# Substitutions in a minibinder against a Corynebacterium DUF3558 protein

The target is a DUF3558 domain-containing protein from Corynebacterium; the sequence used may be just one domain of it.

Target sequence: MKRTVALVALLPLAACAPSQDLQEHLLHDAPFTLADVARESTGKTVDRAYAWCPYHDASQAAALGFNEQDFFSINRNPSAWETRTGIGLIFTDGSSSVEWFEPEEINACGNGIESGTELDPGAELRTHVEKVGYSGSSSGIDQREVRVLER

Starting minibinder, 73 residues: MKSDRENIRELLKNLFGGRVTDEEEKKRILKSFVSSPRLKKALVRLMESGKISFLPIHELVKMAEEFGVDIFQ

Co-folded model of the target and the binder:
């Protein structure tokens, strides 16, 4: 039997749980930049930032410097691959991360943003609320409110 | 061989997945898709069902309006 001793010392803080720091900031109206949030949460300096949209091409992400782990939960889940948007960061030390958003909360790919679109990490990010959905009912009552990232 | 749903998925992959970045090419792709009455009808049925993700379809409608392409008729 393998040793299970280390499991108790698993300090879980570096857990694989996705960070939600960007989503928290996007849901509030206070202005912020990707660079500031990343420094606050990771201590790292952002080199490049990209939008990641539904139906993304994994080879494009690899070509831009992202690791397969950044996309693990999306590429193994077709429902997520078809619906989730995210923002990916490449740091000056060569590491990477992607924060994936709840589709009912955040659309990072509105206003002509597509997968691989470069974002300015020093620019003040803004959002607005849109009603998103299908008027399958003629009234449109089933539409959802989603915060849409502005360019 | 490809189902209507697969054809619609391919459309969305091309328009939003980062595989095509040129707007004139996107316009041509969308126009080609809606030139098929069967696929156009299938797209409308999928949109009316409300069962797929809102975001890509919402963005498709906005893109069609921007391009002046009628996807419903």
């Amino acid at each position: 039997m393998k040793r299970t001793v280390a499991l108790v010392a698993l300090l879980p803080l570096a857990a694989c749980a996705p960070s939600q720091d960007l989503q928290e900031h996007l849901l509030h109206d206070a202005p912020f930049t990707l660079a500031d949030v990343a420094r606050e949460s990771t201590g790292k300096t952002v080199d490049r930032a990209y939008a990641w949209c539904p139906y993304h091409d994994a080879s494009q992400a690899a070509a831009l410097g992202f690791n397969e782990q950044d996309f693990f939960s999306i590429n193994r889940n077709p429902s997520a691959w078809e619906t989730r948007t995210g923002i990916g960061l490449i740091f000056t030390d060569g590491s990477s991360s992607v924060e994936w958003f709840e589709p009912e909360e955040i659309n990072a790919c509105g206003n002509g943003i597509e997968s691989g679109t470069e974002l300015d990490p020093g620019a003040e990010l803004r959002t607005h609320v849109e009603k998103v959905g299908y008027s399958g009912s003629s009234s449109g009552i089933d539409q959802r409110e989603v915060r849409v990232l502005e360019r | 061989m490809k189902s209507d749903r697969e054809n619609i998925r391919e459309l969305l992959k091309n328009l939003f997945g980062g595989r095509v970045t040129d707007e004139e090419e996107k316009k041509r792709i969308l126009k080609s898709f809606v030139s098929s009455p069967r696929l156009k009808k299938a797209l409308v049925r999928l949109m009316e069902s409300g069962k797929i993700s809102f975001l890509p379809i919402h963005e498709l409608v906005k893109m069609a309006e921007e391009f002046g392409v009628d996807i419903f008729q």

The target's site consists mostly of loops. It offers aromatic and nonpolar surface at Y55, W81, V132 and Y134, amides at N107 and N111, and negative charge at E82, E114 and E130. Nothing here is measured in a lab: every structure is computed, and every outcome is a prediction model's judgment of the interface. Each candidate is made from, and compared with, the best design so far.

## F54L

Q: What happens when leucine replaces F54 in the binder's helix 4?

A: Predicted binding is weaker. F54 lies against target V132 and R144, and with leucine the model cannot place the binder reliably. The smaller side chain may cover too little surface in this version of the interface.

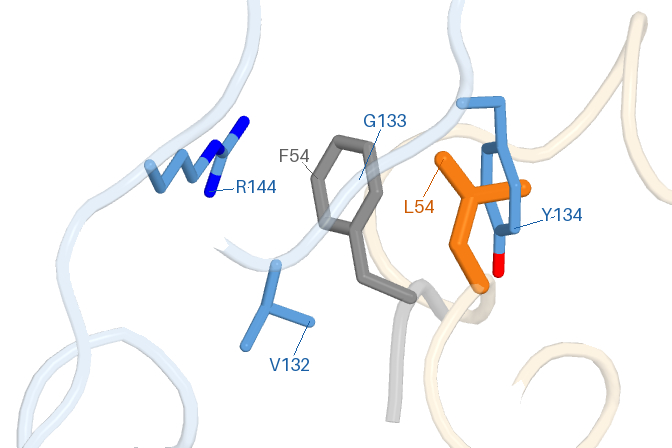
F54L laid onto the earlier pose, with the old side chain gray, the new one orange and target V132, G133, Y134 and R144 blue. These views use one predicted model apiece and draw its polar contacts as dashes; the text goes by what most predictions agree on, which may be fewer bonds.

## L15G

Q: How does the binder fare with L15G in helix 1?

A: It is expected to be a weaker binder. L15 only grazes target E114, so direct contact hardly explains why the pose becomes uncertain. Glycine's flexibility may destabilize the helix.

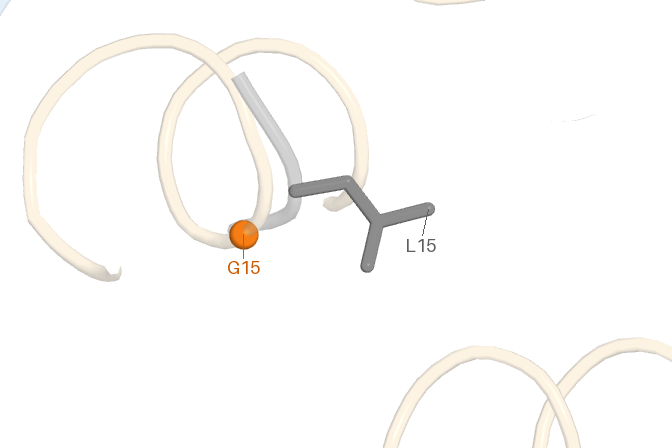
L15G laid onto the earlier pose, with no target residue close enough to draw.

## H58M

Q: What does H58M do in the binder's helix 4?

A: It is computed to be unfavorable. H58 hydrogen-bonds to target E130 and rests on target V132. Methionine cannot donate that bond, which may be why no dependable pose emerges.

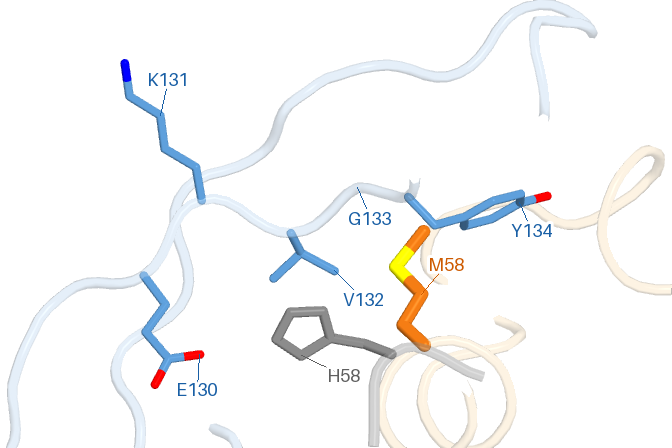
H58M beside target E130, V132 and Y134.

## E59K

Q: What follows from E59K, a charge reversal in the binder's helix 4?

A: The candidate is less likely to bind, by the model, and its placement is uncertain. Although E59 sits near the like charge of target E130, it hydrogen-bonds to target N107 and contacts target G110. These interactions probably outweigh the repulsion.

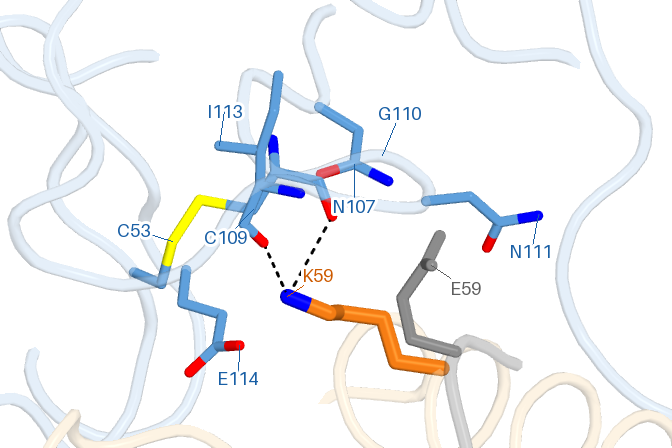
E59K beside target N107, G110 and N111.

## L12F

Q: How does L12F, in the binder's helix 1, change the prediction?

A: Predicted binding is stronger, and L12F is carried forward. Like leucine, phenylalanine lies against target Y55, but its ring may suit the tyrosine better. Binder F16 gains a backbone-to-backbone hydrogen bond with target S115 and binder T21 meets target E114, while binder L55 leaves target P103.

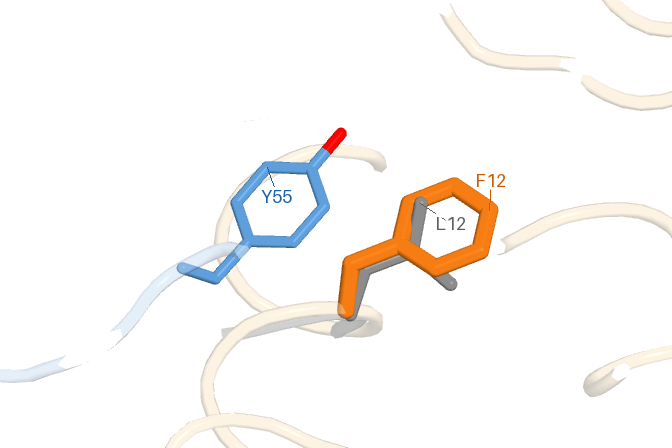
L12F beside target Y55.

## G17Y

Q: What is the effect of G17Y, in the loop after the binder's helix 1?

A: The candidate is expected to be a much weaker binder. G17 brushes target P54, Y55, H56, D57, Q60 and S115. With tyrosine the model settles on no clear arrangement, suggesting that the ring lacks room or that the loop needs glycine's flexibility.

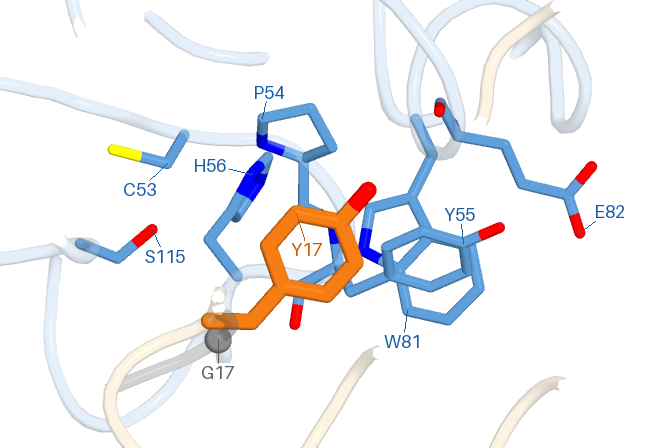
G17Y laid onto the earlier pose, near target P54, Y55, H56 and S115.

## F54L alongside F12

Q: What does F54L do in helix 4 now that the binder has F12?

A: It is computed to be favorable, making L12F+F54L the best design so far. F54 contacts target V132, whereas leucine contacts target Y134, and binder R9 gains contact with target W81. The same substitution is unfavorable in the starting design, so its value depends on position 12, perhaps because F12 seats the binder differently.

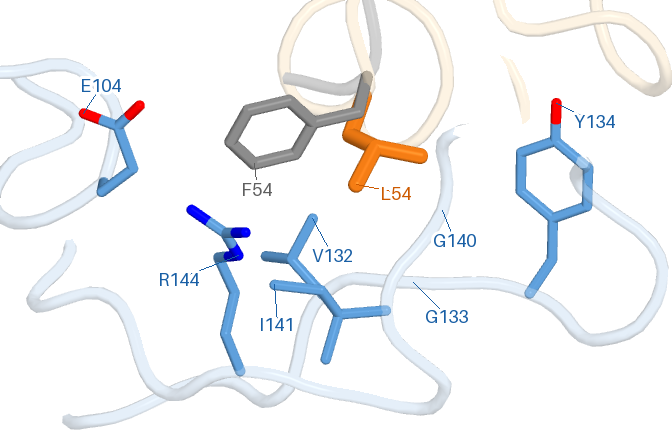
F54L beside target V132, G133 and Y134.

## T21N

Q: How does the model treat T21N, in the loop before the binder's helix 2?

A: Predicted binding weakens. T21 sits against target E114, which asparagine scarcely reaches, and binder K26 loses its hydrogen bond to the backbone of target G112. Threonine's branched shape may help hold this stretch against the target.

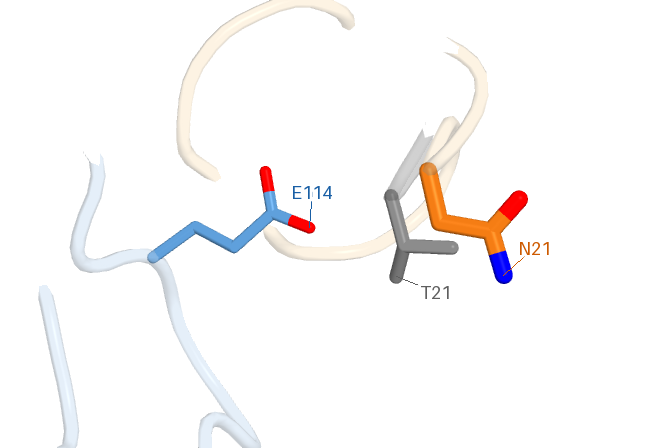
T21N beside target E114.

## E59K alongside F12 and L54

Q: What does E59K do in helix 4 of the L12F+F54L binder?

A: By the model, this candidate is far less likely to bind. Here E59 hydrogen-bonds to target N107 and the backbone of N111, and touches target G110. Lysine again leaves the pose unresolved, plausibly because its side chain cannot accept hydrogen bonds.

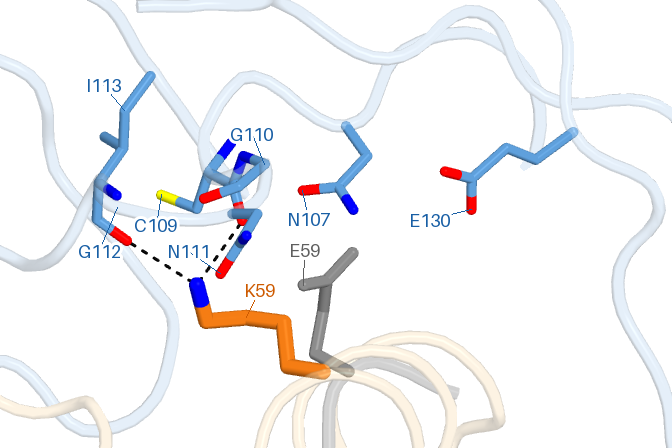
E59K beside target N107, G110, N111 and E130.

## F16I

Q: What comes of F16I, at the end of the binder's helix 1?

A: Predicted binding is much weaker. The backbone hydrogen bond from F16 to target S115 gives way to glancing contacts with target C53, P54, E114 and S115. The pose shifts, and binder K26, P56 and E59 lose interactions with target G112, P54 and G110, respectively. Isoleucine branches close to the backbone and may distort the geometry that the S115 bond needs.

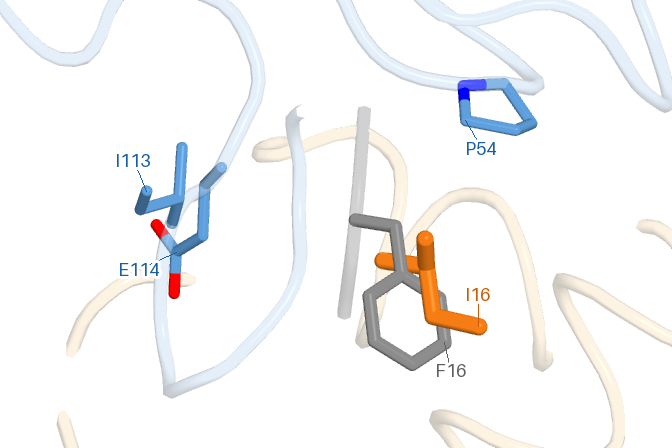
F16I beside target P54, I113 and E114.

## G18L

Q: How does G18L, in the loop after the binder's helix 1, turn out?

A: It is computed to be highly unfavorable, with no reliable pose. G18 lightly touches target Q60, E114 and S115. Leucine may crowd these residues or restrict the binder's turn.

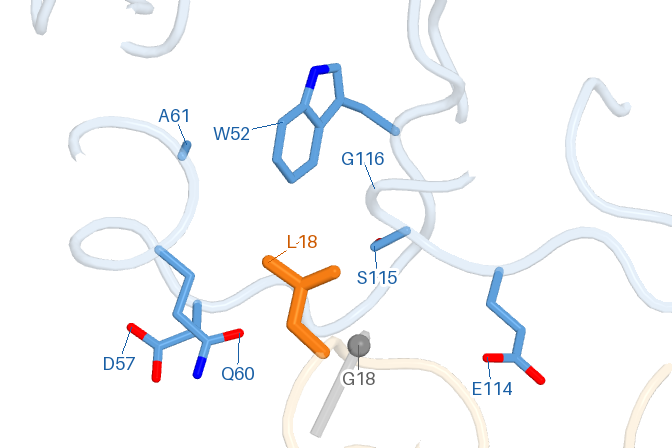
G18L beside target D57, Q60, E114 and S115.

## K13S

Q: What happens with K13S in the binder's helix 1?

A: A weaker binder is expected. Lysine's long chain lies on target Y55 and W81, and serine seems too short to cover those rings. Binder R5 gains a salt bridge to target E82, but binder T21 loses its packing with target E114, and binder K26 its bond to target G112.

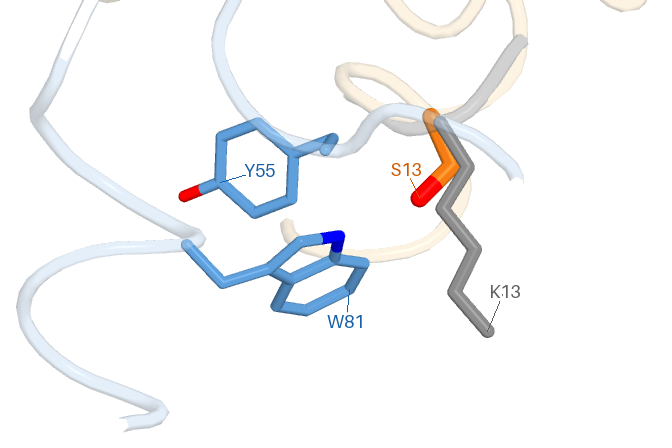
K13S beside target Y55 and W81.

## I57S

Q: What is the effect of I57S in the binder's helix 4?

A: The candidate is more likely to bind, by the model, and I57S is kept. Isoleucine presses on target Y134, which serine only skims in this prediction. Binder L54 and L55 now meet target V132 and binder E48 meets target S137, although binder P56 leaves target P54. A smaller residue may let its neighbors settle closer.

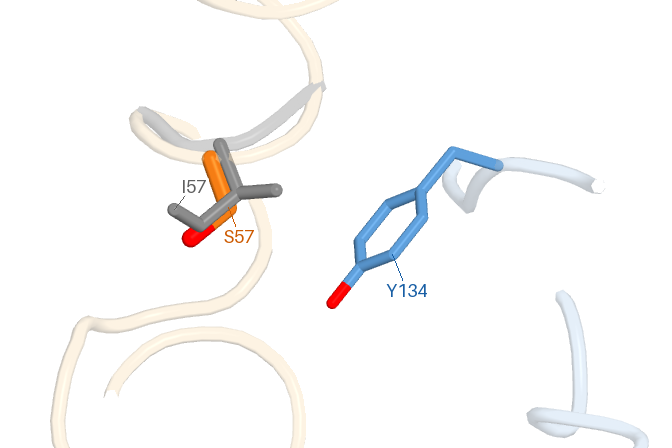
I57S beside target Y134.

## K62S

Q: How does the binder fare with K62S in helix 4?

A: Predicted binding is far weaker. K62 forms a salt bridge with target E130 and a hydrogen bond with target N111. Serine has neither the charge nor the reach, a likely reason the model can no longer position the binder with confidence.

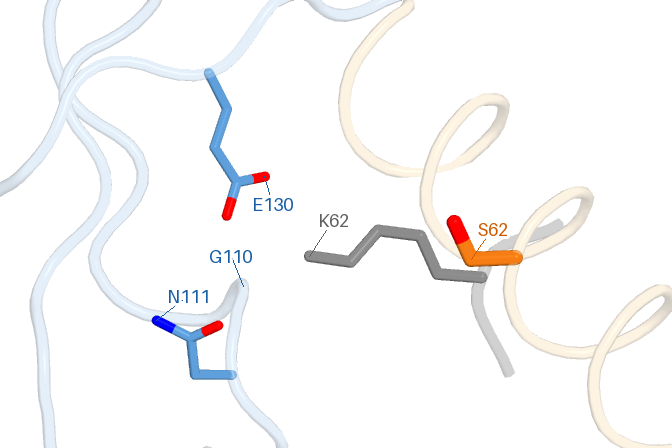
K62S beside target G110, N111 and E130.

## P56V

Q: What follows from P56V in the binder's helix 4?

A: The candidate is expected to be a stronger binder and becomes the best design so far. Proline contacts target Y55, while valine covers target P54 as well. That nonpolar contact may outweigh the accompanying losses: binder M47's backbone bond to target Y134, and the packing of binder E48 and L54 against target S137 and V132.

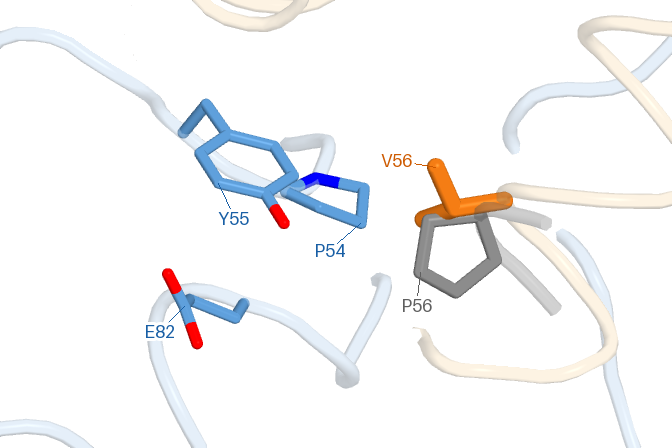
P56V beside target P54, Y55 and E82.

## E23Q

Q: What does E23Q do in the binder's helix 2?

A: It is computed to be favorable and is carried forward. E23 lies near the like charge of target E114. Neutral glutamine only brushes target G112 and E114, so relief of repulsion is a plausible explanation. Binder L55 also gains contact with target T85, while binder R9 comes off target Y55 and W81.

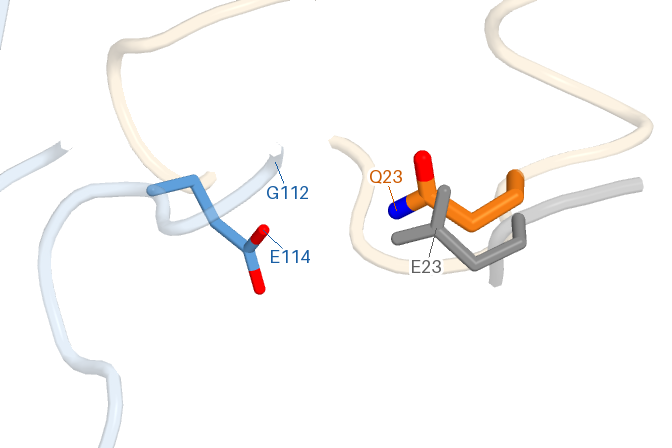
E23Q beside target G112 and E114.

## L15M

Q: How does L15M, in the binder's helix 1, change the prediction?

A: Predicted binding is about the same, so L15 stays. Either side chain hardly reaches target E114. Binder R9 regains contact with target Y55 and W81, and binder F16 gains backbone hydrogen bonding to target S115, with no net benefit. Unlike glycine, methionine probably supports the helix as leucine does.

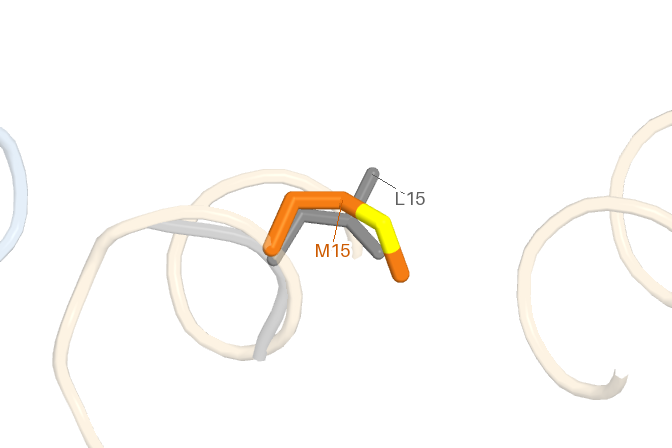
L15M, with no target residue close enough to draw.

## K13R

Q: What comes of K13R in the binder's helix 1?

A: It is computed to be roughly neutral, and K13 stays. Arginine rests on target W81 as lysine does. Together with K13S, this suggests that a long, positively charged side chain suits the position, though length and charge are not tested separately.

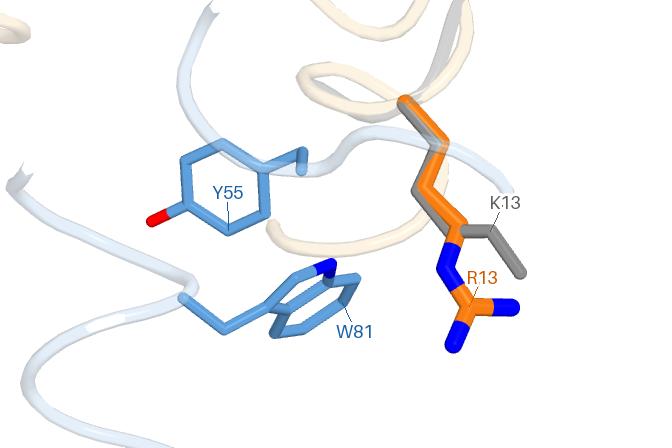
K13R beside target Y55 and W81.

## F12D

Q: What happens with F12D in the binder's helix 1?

A: The candidate is much less likely to bind, by the model, and has no trustworthy pose. F12 lies against target Y55, where a short, charged aspartate would offer little nonpolar surface. This fits the predicted order at the position: phenylalanine is favored over both leucine and aspartate.

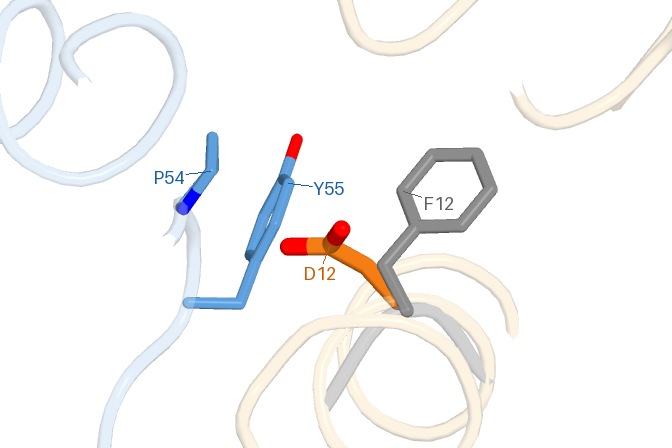
F12D laid onto the earlier pose, near target P54 and Y55.

## L12F+E23Q+F54L+P56V+I57S

The best design overall carries these five substitutions. Its predicted binding is far stronger than the starting design's, and its interface is modelled with confidence.

Final sequence: MKSDRENIRELFKNLFGGRVTDQEEKKRILKSFVSSPRLKKALVRLMESGKISLLVSHELVKMAEEFGVDIFQ

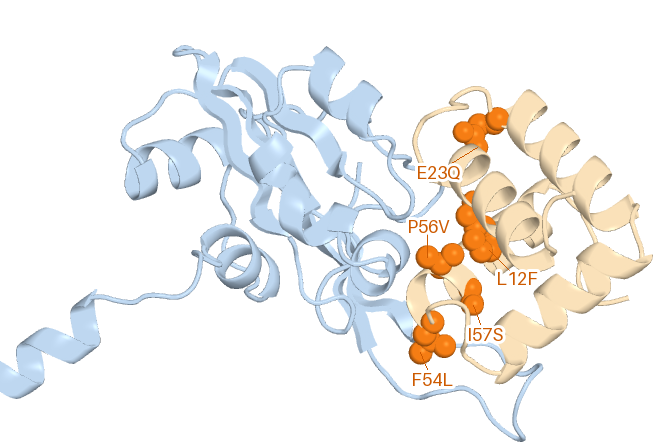
The final complex, with the target pale blue, the binder pale orange and the side chains that differ from the start as orange spheres.

## What this target wants from a binder

Around target P54, Y55 and W81, the predictions favor an aromatic ring at binder position 12, valine over proline at 56, and lysine or arginine at 13. Near target V132 and Y134, they favor a small residue at binder position 57 and, once F12 is present, leucine at 54. In the final model, binder S57, M47 and F72 all lie against target Y134.

Along helix 4, they favor keeping the binder's polar network: H58 and K62 engage target E130, E59 bonds to target N107, and both E59 and K62 reach target N111. Near target E114, which forms a salt bridge with binder K26, they favor threonine at binder position 21 and neutral glutamine at 23. They also favor retaining binder F16, whose backbone pairs with target S115.

On the binder, the predictions argue against aspartate at 12, bulky replacements for G17 or G18, glycine at helical position 15, isoleucine at 16, lysine at 59, and shortening K13 or K62 to serine.